Side-chain changes in a minibinder against a bacterial macro domain protein

Target, a bacterial macro domain-containing protein: MDRVINKTKLSLLQGDITRQSTDAIVNAANSSLMGGGGVDGTIHRAGGPAILEECKQIVSRQGRLPTGEAVITTGGNLKARHVIHTVGPVWHGGQSGEPELLASAYRQSLRVTVANDLKSVSFPSLSTGAYGYPVGLAAAVALETVIDFLHQQESLEEVVFVLFDDATYQKYTQALEALLPETG

Starting binder, a 68-residue minibinder: DQEEIDDKMIEFKESLKSDFEGKEYKGEDEFKTEISNFAYKELKKGTKNYKEVLKKEYKKLFKKYILQ

Folding the sequences together gives this model.
């Protein structure tokens, strides 16, 4: 499912983010940047040790990555040249600023993409795995944030959401149709 | 501390994954919101038997929102 916003193609796919050939892929990291399960583990395994070595250097210089922030590393052995690591919120029920922190994770990842002269980026569904953010709520925040960003810049050519399973894909499709109905 | 609370929140949610196993339930978002609010409050209070307390509330809310 695709939409064009400004000069950017926004796409929803079901698949494996580590196979993407966009300039960057976004990792659902934790604040330690030392790896984990889910998408994080898959990215580190597919990309090899260079990614973790750069993560260690970042933590050595600046400490833990705060929730809602993003940093960039090599893509190692991935097709993508870079990984953008971001930390989404752990879901506490919606009263601890989780929507704003999730939006910040998407926005900061896009800012890092543009700041590094990259033209394309692939996102997983942030915070909807072990962090427990309800998928329908997260999809709305993610898509609203990305769409708003894309209206305000023209350098990105492609933004892709790569969604692991069918249930998540359907929730994102429903949210995108609500935000940007097809003309017709 | 907050990191410890977040780890316990994650552990609790992982223990419940099998109940949803790829199915979509109409009340799922409401259930996840309410159980997460409850769990977070109990963990912030330092409730010693939180696993038992959360299990009881889980059953109540699952019946209310999922089983209807």
């Amino acid at each position: 499912m695709d939409r064009v916003i400004n000069k950017t193609k926004l796409s929803l796919l079901q698949g494996d983010i580590t196979r993407q050939s966009t300039d960057a892929i976004v990792n659902a990291a934790n604040s330690s940047l030392m790896g984990g399960g889910g998408v994080d583990g898959t990215i580190h395994r597919a990309g090899g040790p260079a990614i973790l070595e750069e993560c260690k250097q970042i933590v050595s210089r600046q400490g833990r990555l705060p929730t809602g922030e993003a940093v960039i590393t090599t893509g190692g052995n991935l097709k993508a040249r870079h990984v953008i690591h971001t930390v989404g919120p752990v879901w506490h029920g919606g009263q601890s600023g989780e929507p704003e922190l999730l939006a910040s994770a998407y926005r900061q990842s896009l800012r890092v993409t543009v700041a590094n002269d990259l033209k394309s980026v692939s996102f997983p569904s942030l915070s909807t795995g072990a962090y427990g953010y309800p998928v329908g709520l997260a999809a709305a925040v993610a898509l609203e944030t990305v769409i708003d960003f894309l209206h305000q810049q023209e350098s990105l050519e492609e933004v892709v959401f790569v969604l692991f399973d069918d249930a998540t894909y359907q929730k994102y499709t429903q949210a995108l149709e609500a935000l940007l109905p097809e003309t017709g | 501390d907050q990191e410890e609370i977040d780890d316990k929140m994650i552990e609790f949610k992982e223990s419940l994954k099998s109940d949803f196993e790829g199915k979509e339930y109409k009340g799922e978002d409401e259930f996840k919101t309410e159980i997460s609010n409850f769990a977070y409050k109990e963990l912030k209070k330092g409730t010693k038997n939180y696993k038992e307390v959360l299990k009881k509330e889980y059953k109540k809310l699952f019946k209310k929102y999922i089983l209807q």

The site is mostly target loops, one running from V90 to G93 and another from A130 to P134, with R64 and K171 at the margins. The binder meets it chiefly with helix 1 and helix 2. Below, residues numbered 40 or lower are the binder's, and those numbered 64 or higher are the target's. All structures and effects come from computation, not from experiment. Each mutant is compared with the template, the best design up to that point.

The first mutant combines E14Q and K32V. E14, in helix 1, rests against target A130, while K32, in helix 2, grazes W91 and P134. The model says the pair weakens the interface. It cannot place the mutant reliably, so the contacts offer no explanation.

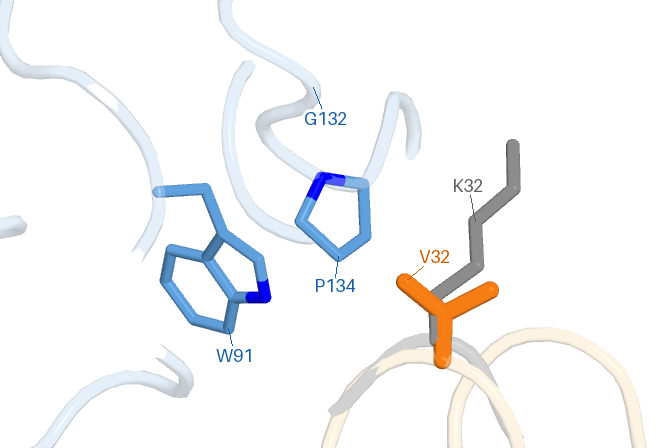
K32V near target W91, G132 and P134, with the old side chain gray, the new one orange and target residues blue. Only one of the repeated predictions is pictured each time, with dashes for its possible hydrogen bonds; only those that persist from model to model count as bonds in the text.

D6T, M9F and K32F come next. In helix 1, D6 lies against V90 and hydrogen-bonds to H92, which M9 also touches; K32 is marginal. Predicted binding drops sharply, with no dependable binding geometry. Two added rings might crowd the target loop, but the three changes cannot be separated.

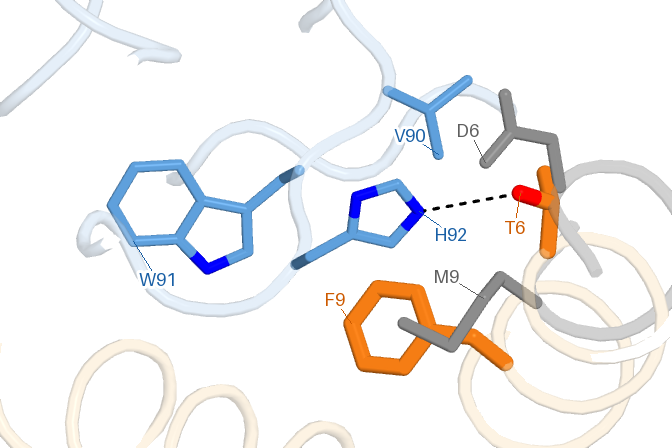
M9F and D6T beside target V90, W91 and H92.

D6S and K13L replace the H92-bonding aspartate and a helix 1 lysine that bonds to the W91 backbone and leans on G132. Against the template, modelled binding is about the same. S6 only brushes H92, L13 sits against W91 and G132, and the D29 and S36 contacts lapse. Nonpolar contact may offset the lost hydrogen bonds. The template stays.

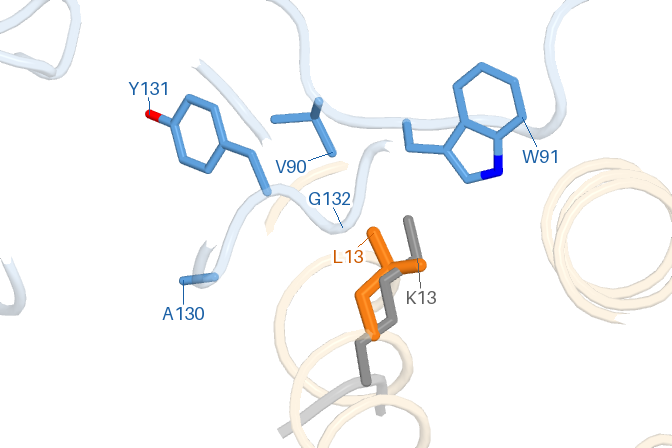
K13L among target V90, W91 and A130 to G132.

E3Y and D6Q alter the helix 1 glutamate that forms a salt bridge with R64, and the aspartate at V90 and H92. The computed verdict is strongly destabilizing for binding. No trustworthy complex emerges. Losing the charge pair is one plausible cause, though the longer residue at 6 could also matter.

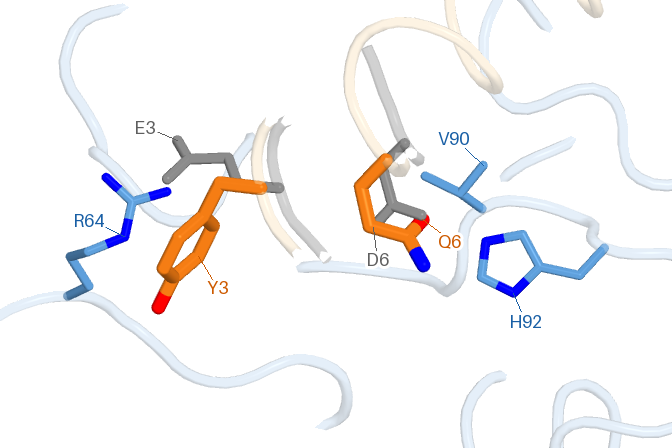
D6Q and E3Y overlaid on the template's pose, near target R64, V90 and H92.

D29L, K32F and N37E all fall in helix 2. D29 touches P134, K32 skims W91 and P134, and N37 hydrogen-bonds to the backbones of H92 and G93. The binder is expected to bind far less readily, and its position is unresolved. Any of these changes could be responsible.

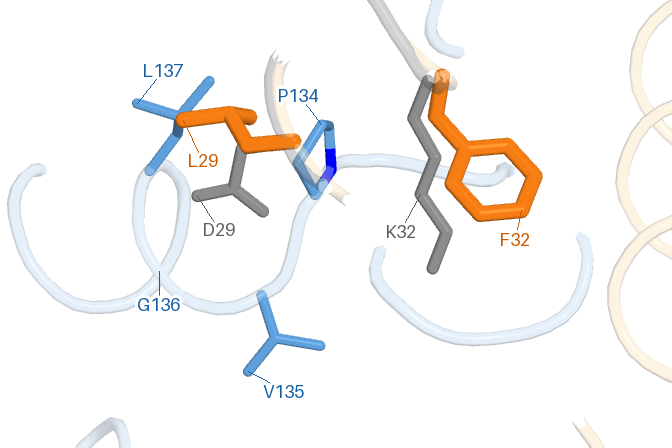
D29L and K32F overlaid on the template's pose, near target P134 to L137.

I10F, K13V and E14L rework helix 1, where I10 nestles against V90, A130 and Y131, K13 bonds to the W91 backbone and E14 meets A130. The model has the interface much weaker, without a credible docking. Added hydrophobicity is apparently not enough; phenylalanine may be too large for the I10 niche.

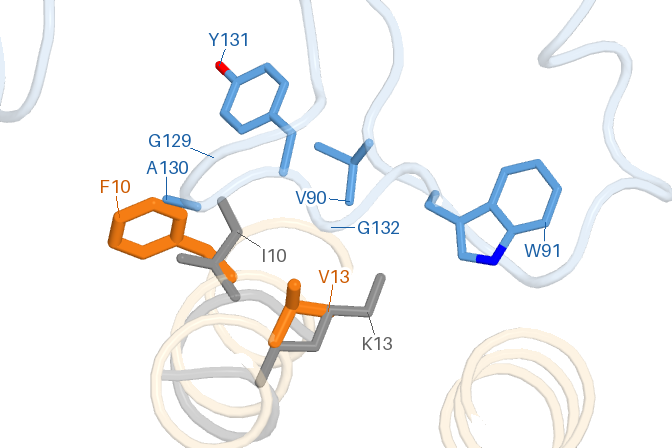
I10F and K13V overlaid on the template's pose, near target V90, W91 and G129 to G132.

The next mutant carries E24D, D29E and K32S. E24, in a binder loop, pairs with K171, D29 touches P134, and K32 grazes W91 and P134. Binding rises, per the model. D24 keeps the salt bridge, E29 reaches L137, and S32 lightly meets W91, G132 and P134, while T33 eases off W91. Longer reach at 29 and less bulk at 32 may both help. All three changes enter the template.

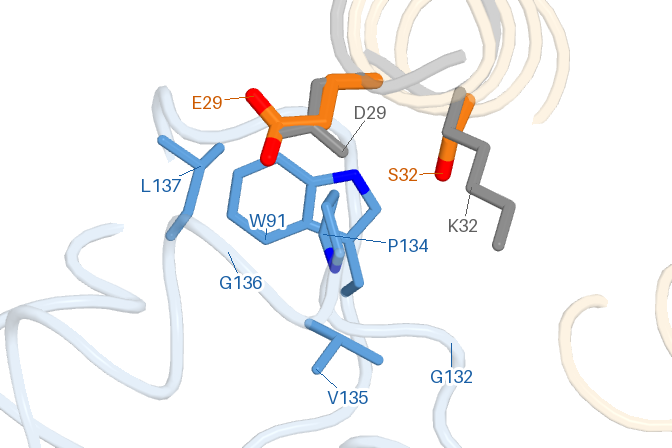
D29E and K32S beside target W91, G132 and P134 to L137.

D6N and I10L are conservative swaps of the H92-bonding aspartate and the isoleucine now against V90 and Y131. Predicted binding is far inferior to the template's, and the placement is uncertain. Either the charge at 6 or the branching at 10 might matter.

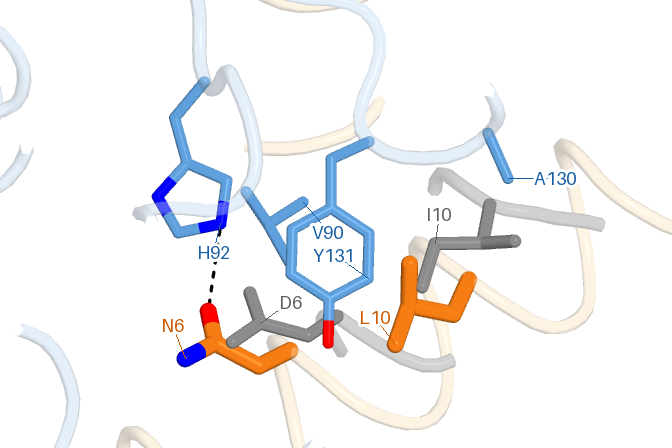
I10L and D6N beside target V90, H92, A130 and Y131.

E3K and I10V reverse the charge facing R64 and shorten the side chain on V90 and Y131. The pair is computed to destabilize binding severely, leaving no reliable pose. Lysine could repel R64, and valine could underfill the niche, but neither is tested alone.

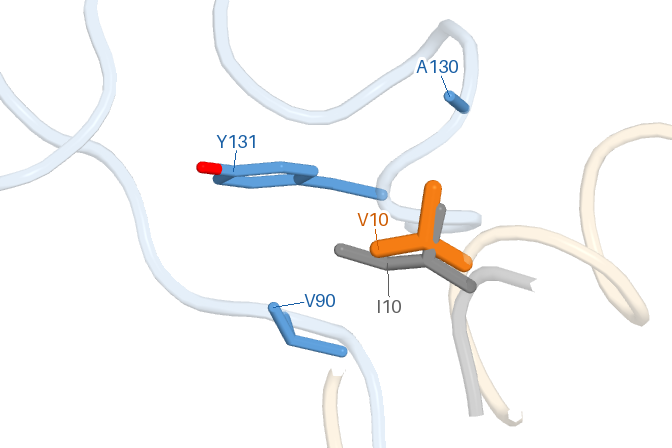
I10V facing target V90, A130 and Y131.

S32T adds a methyl group to a serine in light contact with W91, G132 and P134. The mutant is predicted to bind less readily. T32 still grazes W91 and P134 but not G132. A branched side chain probably fits poorly here, which is consistent with the earlier valine mutant.

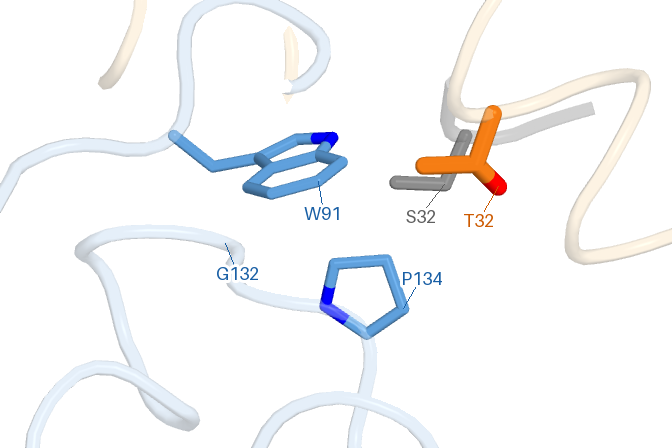
S32T beside target W91, G132 and P134.

E29K reverses the charge of the glutamate lying on L137. The model finds a much weaker interface and no settled arrangement. L137 is near the start of a target helix, where exposed backbone NH groups generally welcome an acid, so lysine is likely a poor match.

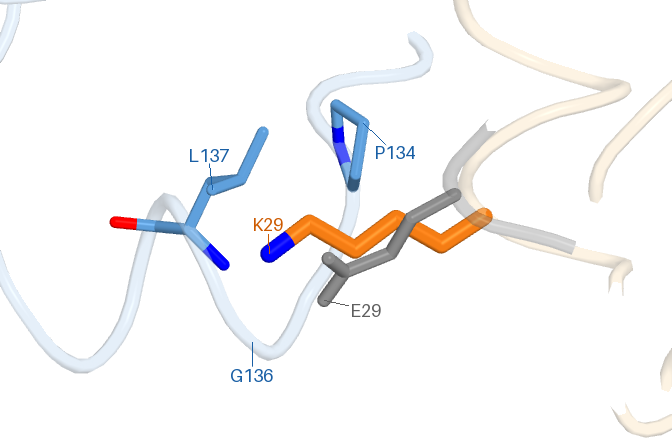
E29K overlaid on the template's pose, near target P134, G136 and L137.

S36L enlarges a helix 2 serine that sits against H92. Modelled binding falls steeply, and the binder cannot be located with confidence. The likely reading is that helix 2 runs too close to the target loop here to admit leucine.

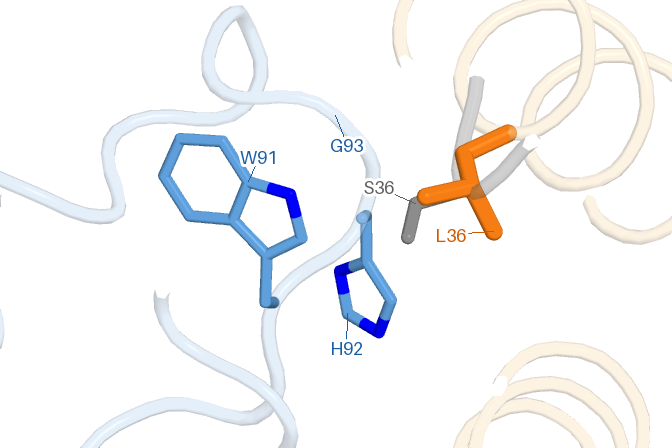
S36L beside target W91, H92 and G93.

D6W puts an indole in place of the aspartate that touches V90 and bonds to H92. Its computed binding is far below the template's, with no convincing pose. Bulk may be the problem, although threonine, glutamine and asparagine also appear in poorly scoring mutants. Only serine, paired with K13L, has held level.

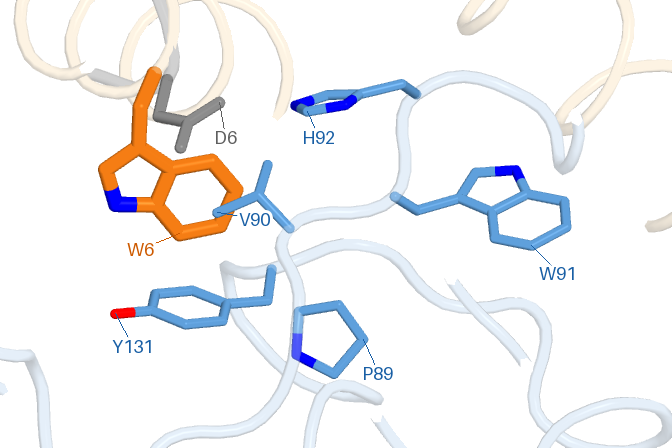
D6W overlaid on the template's pose, near target P89 to H92 and Y131.

M9K and K13L replace the methionine on H92 and a lysine that here only skims W91 and A130 to G132. The predicted effect is heavily destabilizing, and the geometry is undetermined. Since an earlier template tolerated L13 alongside S6, suspicion falls more on putting a charge at 9.

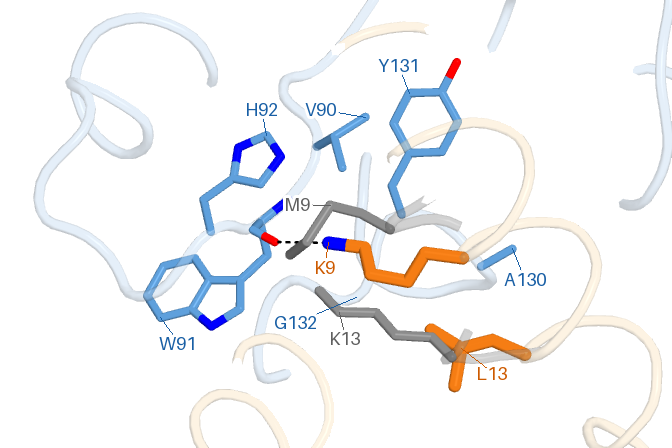
M9K and K13L near target V90 to H92 and A130 to G132.

T33I changes a helix 2 threonine in faint contact with W91 and G93. The binder is now expected to bind more readily. I33 adds a light touch on L137, and S32 and S36 both gain hydrogen bonds to W91, though E14 leaves A130. The more hydrophobic residue may seat helix 2 better against the tryptophan. T33I joins the template.

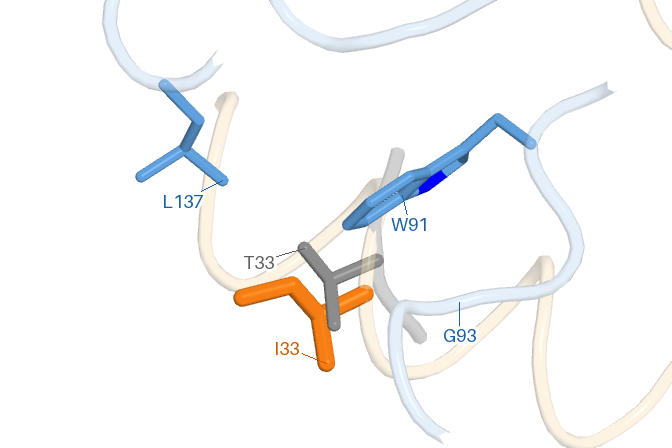
T33I among target W91, G93 and L137.

K13S and D24E shorten a lysine bonded to the W91 backbone in this template and lengthen the aspartate paired with K171. The model says the interface strengthens. S13 grazes A130 to G132, and E24 only brushes A167 and K171. Elsewhere, K17 bonds to the T128 backbone, E14 regains A130 and I33 settles on W91, while S36 leaves H92. A smaller residue at 13 may let its neighbors approach, though neither change is isolated. Both are carried forward.

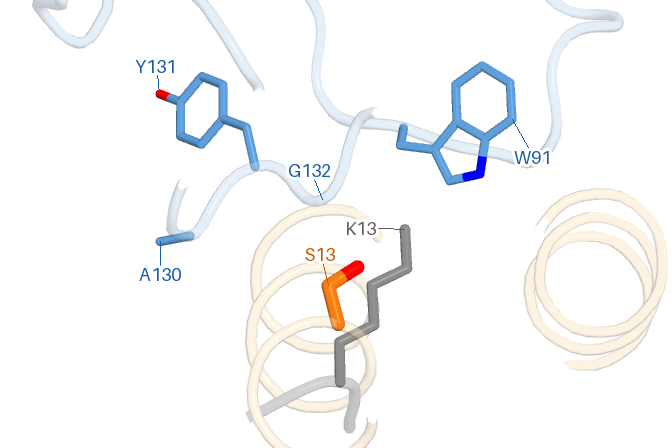
K13S beside target W91 and A130 to G132.

E14D and E24V replace the glutamate on A130 and the one loosely touching A167 and K171. Predicted binding drops. D14 hardly reaches A130, while V24 rests against K171. The shorter reach at 14 or the missing acid near K171 could account for it.

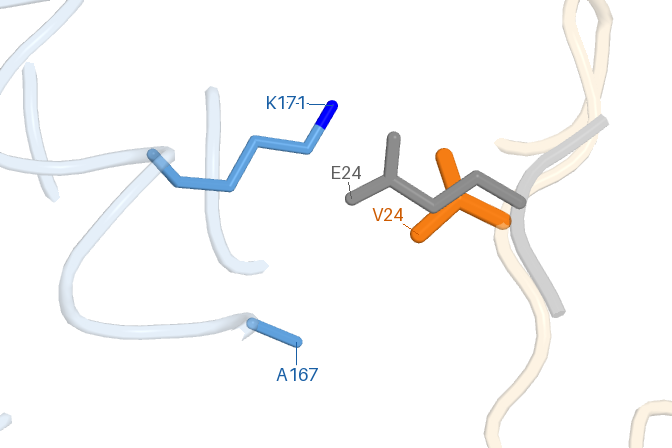
E24V near target A167 and K171.

N37Y replaces the asparagine that bonds backbone to backbone with H92 and both bonds to and lies against G93. Modelled binding is inferior to the template's. Y37 retains the H92 bond and touches Q95, but the G93 contacts disappear. The compact amide probably suits this glycine-rich loop better than a ring does.

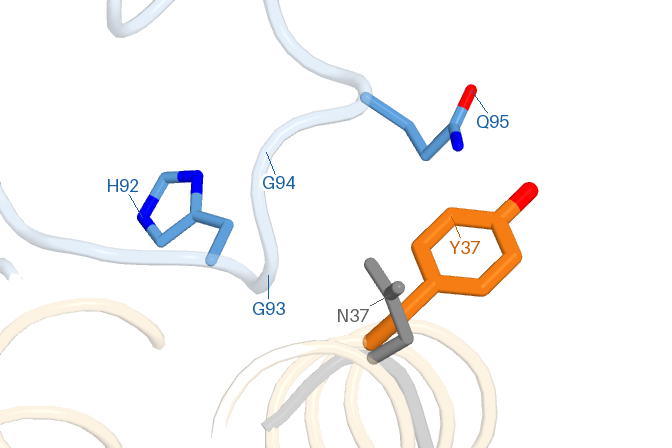
N37Y along target H92 to Q95.

The best design overall is the template left by K13S and D24E. It differs from the start by K13S, D29E, K32S and T33I, position 24 having returned to glutamate. Its predicted binding is far better than the starting binder's, and its interface is modelled with confidence.

Final binder: DQEEIDDKMIEFSESLKSDFEGKEYKGEEEFSIEISNFAYKELKKGTKNYKEVLKKEYKKLFKKYILQ

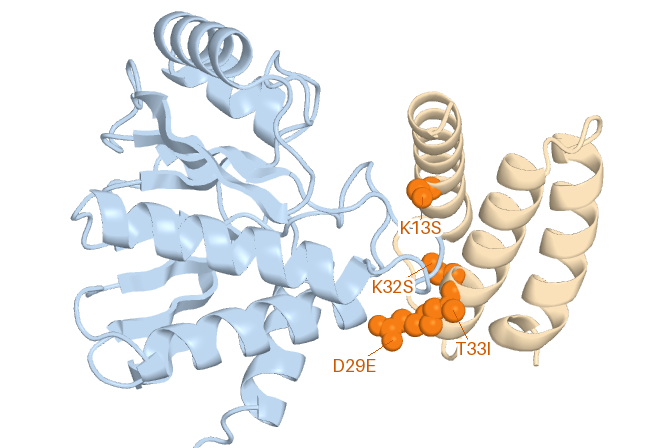
The final complex, with the target pale blue, the binder pale orange and side chains that differ from the start as orange spheres.

The predictions favor a close fit around target W91 and H92. On helix 2, that means serines at 32 and 36 hydrogen-bonding to W91, isoleucine at 33 against W91 and L137, and asparagine at 37 engaging the H92 and G93 backbone. Position 29 prefers an acid, and in the final model glutamate bonds to the L137 backbone. Y40 lies on H92 but is untested.

On helix 1, the favored design keeps E3 opposite R64, D6 and M9 at H92, I10 against V90, A130 and Y131, and E14 on A130, with a small residue at 13 and K17 reaching the T128 backbone. Most of these preferences rest on combined changes, and K17 is never varied. The clearest things to avoid, each predicted from a single change, are tryptophan at 6, lysine at 29, threonine at 32, leucine at 36 and tyrosine at 37.